The target is a MarR family transcriptional regulator from Rhodospirillales.

Target sequence: MFGVEDEATEAAVRAYVKLMRASHAVLARTQARLAAAGLTHVQLGVLEALLHLGPLTQRDLTRKLLTSPGNLTDVIDKLARRGLVERVQCPEDRRSVRVVLTADGRRFIEELFPRHAGDIAAAMGGLDGKDLAALDALLRRLGLAAAGD

Starting minibinder sequence: MKKTLDELWKINNEVGEIKTIEELKEKLQDIYDFAMSTEDKLDRLRAANLVMHIMIGFEYAAKSDPKLLKEFKQNRYEFYIMVFEAATGEKQ

Structure prediction before any mutation:
Amino acid sequence: MFGVEDEATEAAVRAYVKLMRASHAVLARTQARLAAAGLTHVQLGVLEALLHLGPLTQRDLTRKLLTSPGNLTDVIDKLARRGLVERVQCPEDRRSVRVVLTADGRRFIEELFPRHAGDIAAAMGGLDGKDLAALDALLRRLGLAAAGD
Amino acid sequence: MKKTLDELWKINNEVGEIKTIEELKEKLQDIYDFAMSTEDKLDRLRAANLVMHIMIGFEYAAKSDPKLLKEFKQNRYEFYIMVFEAATGEKQ
Repeated sequence: MFGVEDEATEAAVRAYVKLMRASHAVLARTQARLAAAGLTHVQLGVLEALLHLGPLTQRDLTRKLLTSPGNLTDVIDKLARRGLVERVQCPEDRRSVRVVLTADGRRFIEELFPRHAGDIAAAMGGLDGKDLAALDALLRRLGLAAAGD
Repeated sequence: MKKTLDELWKINNEVGEIKTIEELKEKLQDIYDFAMSTEDKLDRLRAANLVMHIMIGFEYAAKSDPKLLKEFKQNRYEFYIMVFEAATGEKQ
């Protein structure tokens, strides 16, 4: 009993450390392009989410990006100052504010995202398509179980 | 005195102002203490995510300082353990 529990815990910790190291390494390879574009990873995350999912509430964004409400407000303010996003009240609920891409914001992220995705693909290039599909399935299963999504 | 998660996220905006590994450790400790004191699972994940963002930004800012970058890399494994413990609320 003791040794089995220690081994399972040790395996989980080893796998987690490798997951974090791999994630860090991939994201670090994307950092130069983001820095040149004047973006943090959270700012990029907002623009990506709006591009792929359309308008979202600030609550949706804090949950999707795993950030605090105050930080998201700061992020949205900075992106709005650059003219990349704007806040729009929901017609059905005046307390519900949606964040939307502006025309400039859409052009900006549509140009940047393929290059950013290329950086990710290059960083992931040590895995073939079968391995990537297997990884995707494992991470989806892990993410649903761990986060309660 | 515990800091709020909103206050802690400000650290990510200021990573370039962190000049020593000791200062980095103090900032990360504040986030870790928040994560270990809350019972909100989502806030633990948010805190763990913040540590990762700070690590990425700090490493990038440290590129022009080889001594600082070397010290960061020497501590990186322990920072990943901090992320794990923050996310789970369980010390290893």

Every structure and outcome here comes from computation, not from an experiment.

Problem: Following D6M+L45K+Q92P, how does the binder compare with the starting design?

Solution: It is predicted to bind far worse. The binder's Asp6, in helix 1, hydrogen-bonds to target Ser68 and the Gly70 backbone, which methionine's side chain cannot replicate. That may explain the loss, but binder Leu45, grazing target Leu66, and Gln92, against target Val13, change too. The mutant cannot be placed reliably, so its contacts are unknown.

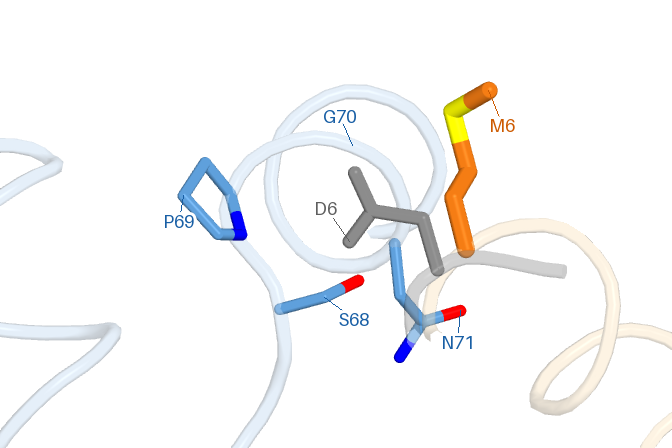
D6M near target Ser68 and Gly70, with the old side chain gray, the new one orange and target residues blue. Each close-up shows one of several predicted models, with close polar atoms joined by dashes; some don't hold up in repeat predictions, and the text doesn't count them.

Problem: Would L42R+L45Y+I56V be a step backward from the starting design?

Solution: No, the prediction is more like standing still. In binder helix 3, positions 42 and 45 give up only marginal contact with target Leu66. Val56 keeps isoleucine's packing against target His24 and Leu27 and adds Gln31, suggesting that a smaller branched hydrophobe suffices. The starting design stays.

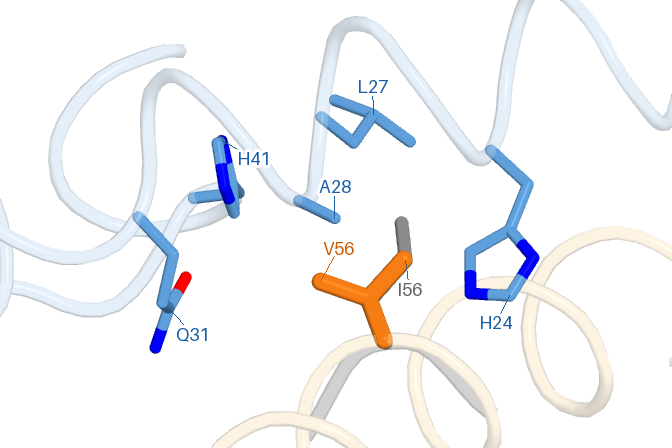
I56V beside target His24, Leu27 and Gln31.

Problem: How does L5Y+Y60E alter the interaction with the target?

Solution: The predicted interaction is greatly diminished, with no trustworthy arrangement of the complex. Originally, binder Leu5 rests on target Ser68, and binder Tyr60 covers target Gln31, Ala32 and Ala35. A charged glutamate probably suits that alanine patch poorly, though the bulkier Tyr5 may contribute.

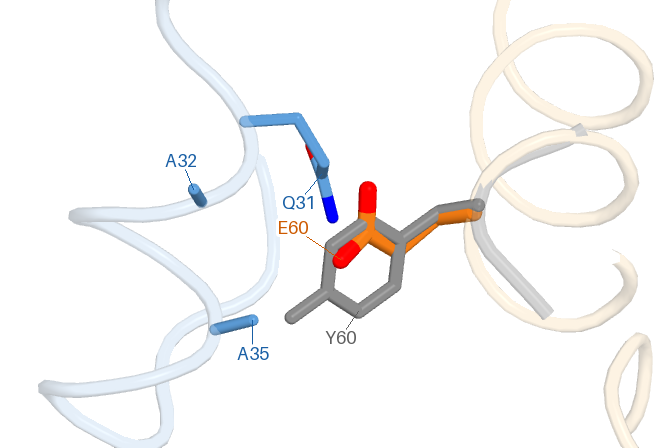
Y60E beside target Gln31, Ala32 and Ala35.

Problem: Rate D6E+M52F+Y60Q: helps, hurts, or neutral?

Solution: It hurts badly in the prediction, leaving the binding mode uncertain. Binder Glu6 keeps its charge but may overreach target Ser68 and Gly70. In binder helix 3, a rigid ring replaces the flexible Met52 that lies against target Met20 and His24, and position 60 again loses its ring. Any of these could be responsible.

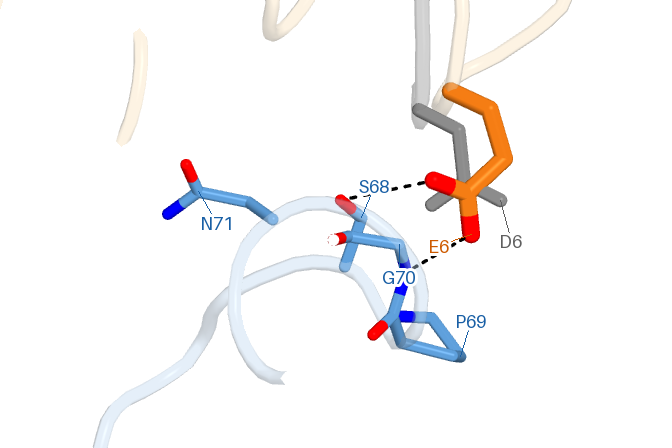
D6E near target Ser68 and Gly70.

Problem: Would N49S+F84A tighten or loosen the grip on the target?

Solution: Loosen it, as modelled. Binder Asn49, in helix 3, hydrogen-bonds to the backbones of target Leu65 and Leu66 and packs against Leu66; the shorter serine retains only the Leu66 bond. In binder helix 4, Ala84 still touches target Tyr16 and gains a backbone hydrogen bond to it, but loses phenylalanine's contact with Val13. Lost reach plausibly matters at either site.

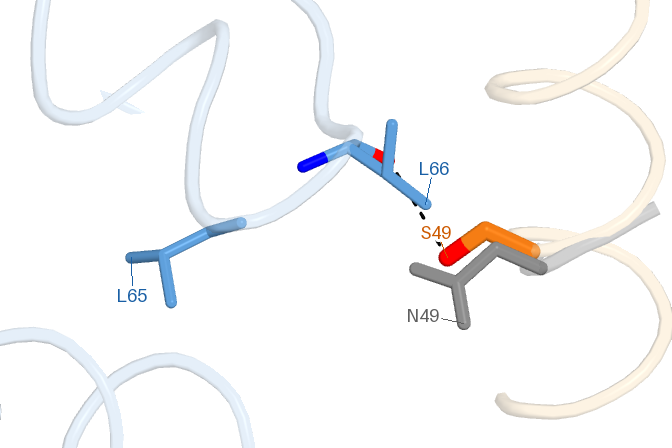
N49S beside target Leu65 and Leu66.

Problem: Following L28F+R76L, how does the binder compare with the starting design?

Solution: It is predicted to bind better, and both mutations carry forward in the best design so far. In binder helix 4, Arg76 only brushes target His24, whereas Leu76 packs against it, while binder Met55 and Ile56 lose their His24 contacts. A nonpolar neighbour may suit that ring. Binder position 28, in helix 2, has no lasting target contact either way, but could act through the fold.

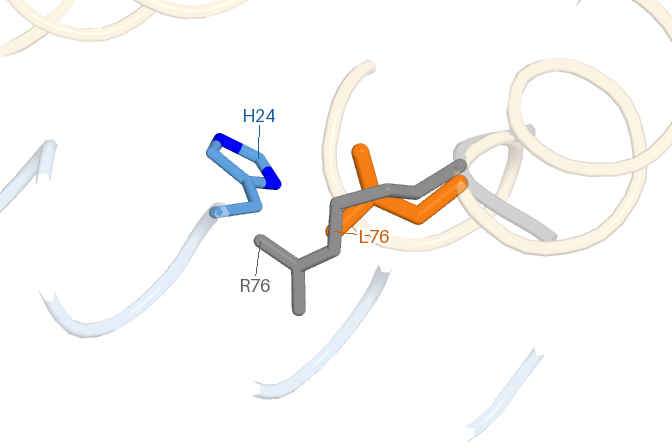
R76L beside target His24.

Problem: Would W9T+N49Y+V83M be a step backward from the best design so far?

Solution: Yes, predicted binding worsens sharply, and no dependable complex emerges. Binder Trp9, in helix 1, spans target Val42, Thr67, Ser68 and Asn71, a surface probably too broad for threonine. Tyrosine may not fit where binder Asn49 meets the target backbone, and replacing binder Val83, against target Met20, could add to the cost.

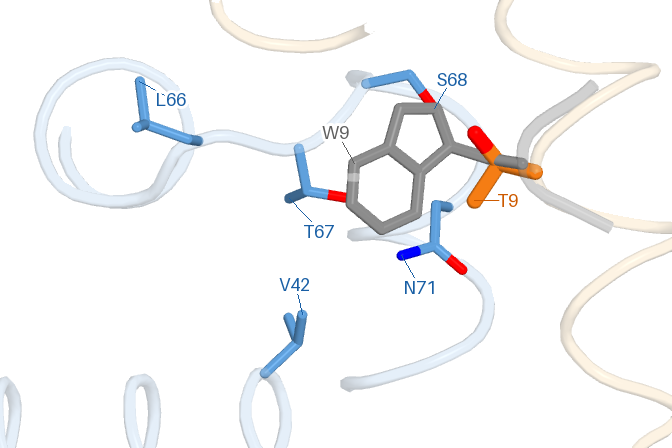
W9T near target Val42, Thr67, Ser68 and Asn71.

Problem: How does L5F+L76A alter the interaction?

Solution: The computed interaction is much diminished. Binder Phe5 keeps target Ser68 and adds Thr67, but binder Ala76 no longer reaches target His24. This fits a useful role for Leu76, although Phe5 may also disturb its neighbours: binder Trp9 and Arg46 lose packing against target Ser68 and Thr67, respectively.

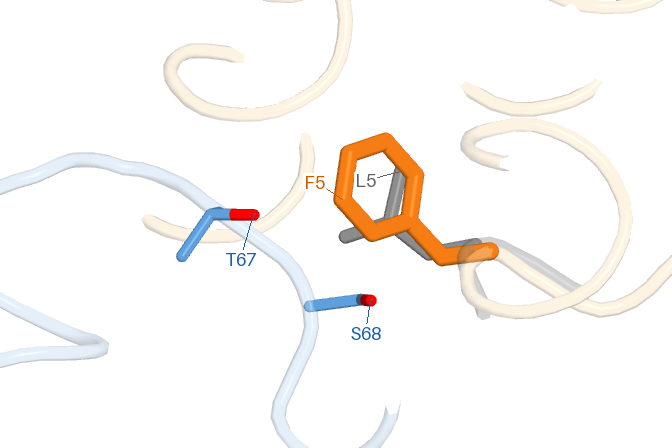
L5F beside target Thr67 and Ser68.

Problem: Rate L42S+N49T+Y60N: helps, hurts, or neutral?

Solution: It hurts predicted binding severely. Binder Thr49 still touches target Leu66 but lacks asparagine's hydrogen bonds to the backbone. Binder Asn60 keeps target Gln31 while leaving Ala32 and Ala35. These losses seem likelier causes than binder Ser42, which gives up only a faint contact.

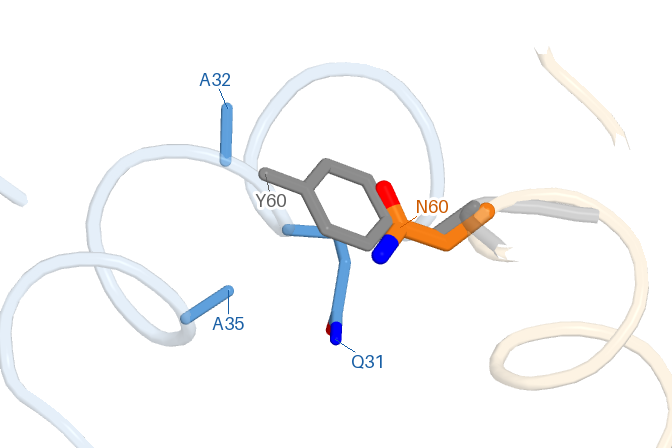
Y60N near target Gln31, Ala32 and Ala35.

Problem: Would W9H+N13E+F84M tighten or loosen the grip?

Solution: Loosen it, by prediction. Binder His9 hydrogen-bonds to target Thr67 and Ser68 but loses Val42, and binder Met84 loses target Val13. In binder helix 1, Asn13 scarcely meets target Asn71 and Lys78, whereas Glu13 forms a salt bridge with Lys78. The new polar contacts apparently fail to repay the lost aromatic packing.

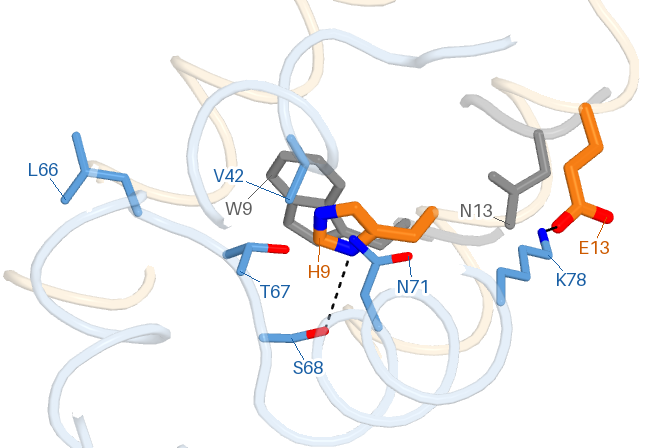
W9H+N13E near target Val42, Thr67, Ser68, Asn71 and Lys78.

Problem: Following L45F+Y80E+Q92N, how does the binder compare with the best design so far?

Solution: It is expected to bind far worse. Binder Tyr80, in helix 4, lies against target Met20, Arg21 and His24 and hydrogen-bonds to His24. Glu80 keeps only Arg21, adding a salt bridge that seems a poor trade for the ring. Binder positions 45 and 92 have little contact before or after, making them less likely causes.

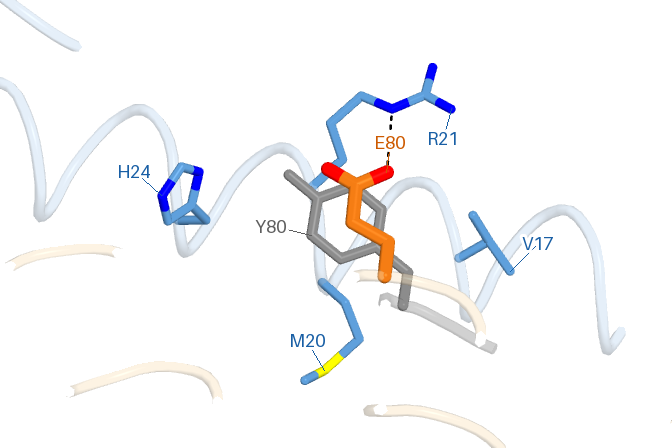
Y80E beside target Met20, Arg21 and His24.

Problem: Would R46L+H53F+I56F be a step backward?

Solution: Yes, modelled binding worsens greatly, and the binder's placement becomes unreliable. In helix 3, binder Arg46 lies along target Leu66 and Thr67 and hydrogen-bonds to the Thr67 backbone, which leucine's side chain cannot do. Phenylalanines may also crowd the sites where binder His53 meets target His41 and Val42, and binder Ile56 meets target Leu27.

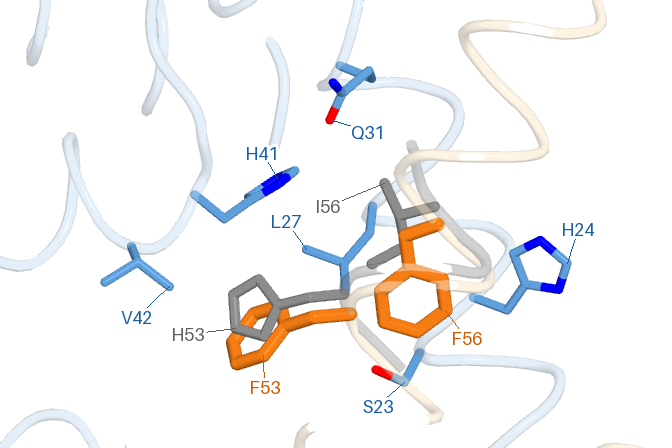
H53F+I56F near target His24, Leu27, His41 and Val42.

Problem: How does R46Q+F72H+Y77N alter the interaction?

Solution: It is strongly diminished in the prediction. Binder Gln46 preserves arginine's contacts, so suspicion falls on helix 4. There, His72 loses phenylalanine's packing against target His24, and binder Asn77 trades tyrosine's contact with target Val17 for a hydrogen bond to Arg21. This target helix seems to prefer larger, less polar partners.

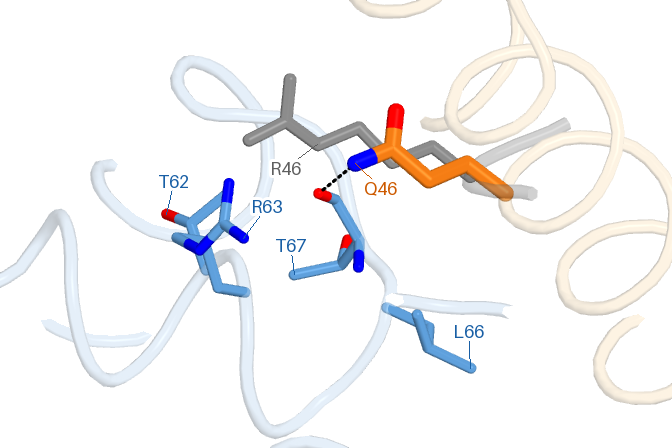
R46Q beside target Leu66 and Thr67.

Problem: Rate N13D+I56H: helps, hurts, or neutral?

Solution: It hurts, as computed. Binder Asp13 gains a salt bridge to target Lys78, and binder His56 keeps target Leu27 while hydrogen-bonding to His24. However, target His24 loses its packing with binder Leu76 and its hydrogen bond to binder Tyr80. The new bond may come at the expense of better ones.

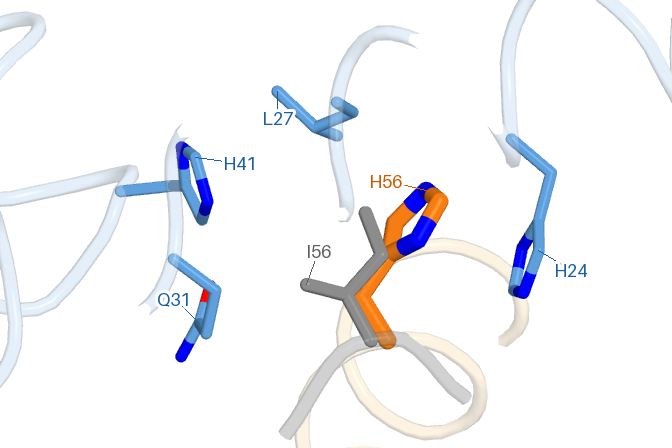
I56H beside target His24 and Leu27.

Problem: Would W9Q+R46S+Y80I tighten or loosen the grip?

Solution: The predicted grip loosens drastically, leaving no credible structure to inspect. The binder gives up Trp9 and Arg46 at the target loop around Thr67, and Tyr80 at target His24. Smaller side chains probably weaken both regions at once, though their shares cannot be separated.

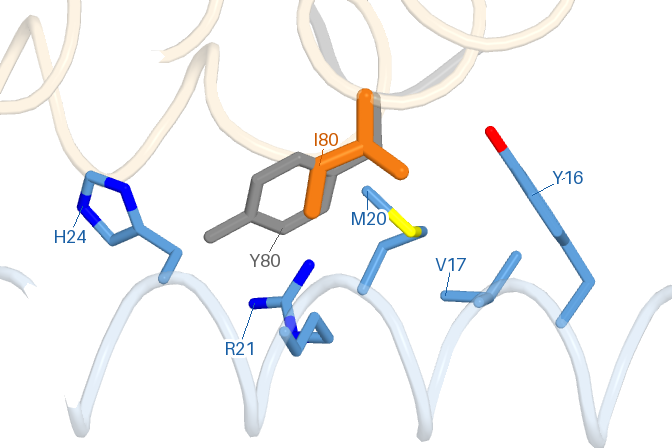
Y80I near target Met20, Arg21 and His24.

Problem: Following N13H+F72T, how does the binder compare with the best design so far?

Solution: It is predicted to bind worse. Binder His13 gains hydrogen bonds to target Asn71 and Lys78, while binder Thr72 loses phenylalanine's contact with target His24. Both replacements of Phe72 accompany a decline, suggesting that its packing matters.

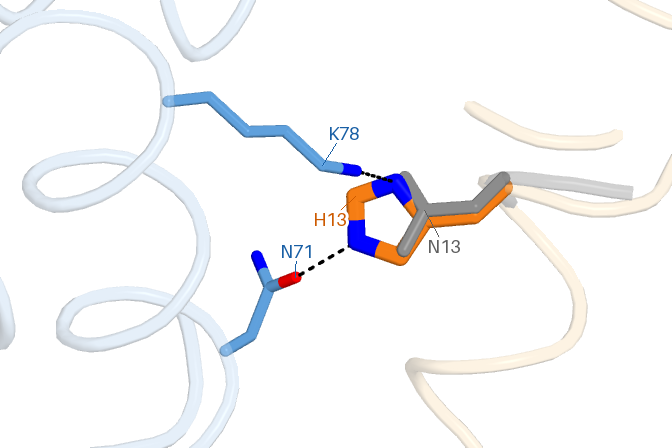
N13H beside target Asn71 and Lys78.

Problem: Would K2N+S64T+E90K be a step backward?

Solution: No, it is a predicted step forward, and the mutations are kept. All three sit in binder loops, without persistent target contact before or after. Elsewhere, binder Leu45 settles against target Leu66, binder Arg46 hydrogen-bonds to target Thr62, and binder Ile56 regains target His24, while binder His53 loses target Val42. The mutated residues' own contacts do not explain the gain, which may be indirect.

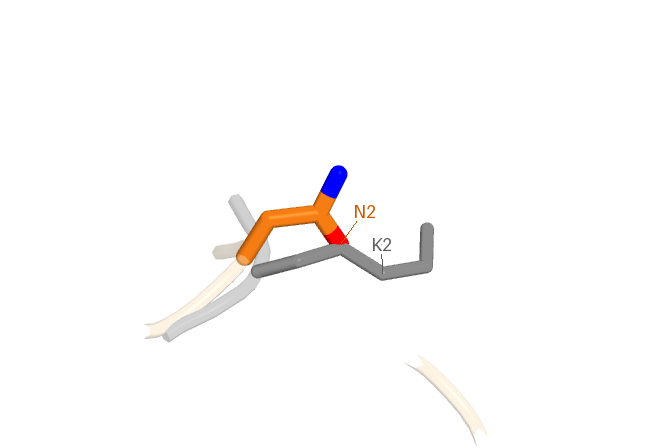
K2N, with no target residue near enough to be drawn.

The best design overall carries L28F+R76L and K2N+S64T+E90K. It is predicted to bind far better than the start, with a confidently modelled interface.

Final sequence: MNKTLDELWKINNEVGEIKTIEELKEKFQDIYDFAMSTEDKLDRLRAANLVMHIMIGFEYAAKTDPKLLKEFKQNLYEFYIMVFEAATGKKQ

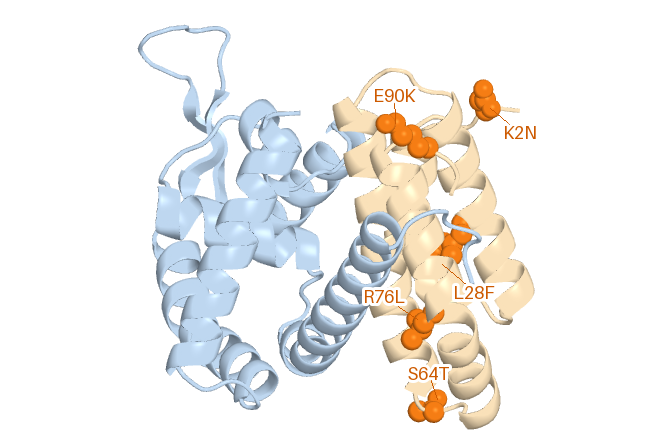
The final complex, with the target pale blue, the binder pale orange and side chains that differ from the start as orange spheres.

What, then, does this target want? Since every trial combines mutations, individual roles remain inferences. Along the target helix bearing Met20 and His24, the predictions favor nonpolar and aromatic cover from binder Met52, Phe72, Leu76, Tyr77, Val83 and Phe84, with Tyr80 supplying both a ring and a hydrogen bond. They favor a branched hydrophobe, isoleucine or valine, at binder position 56, and Tyr60 over target Ala32 and Ala35.

Around the target loop from Leu66 to Ser68, they favor the broad ring of binder Trp9 and well-placed hydrogen bonds from binder Asp6, Arg46 and Asn49. They disfavor shrinking the interface aromatics, adding bulky rings in the middle of binder helix 3, and giving up packing in exchange for new polar contacts to target Arg21 or Lys78.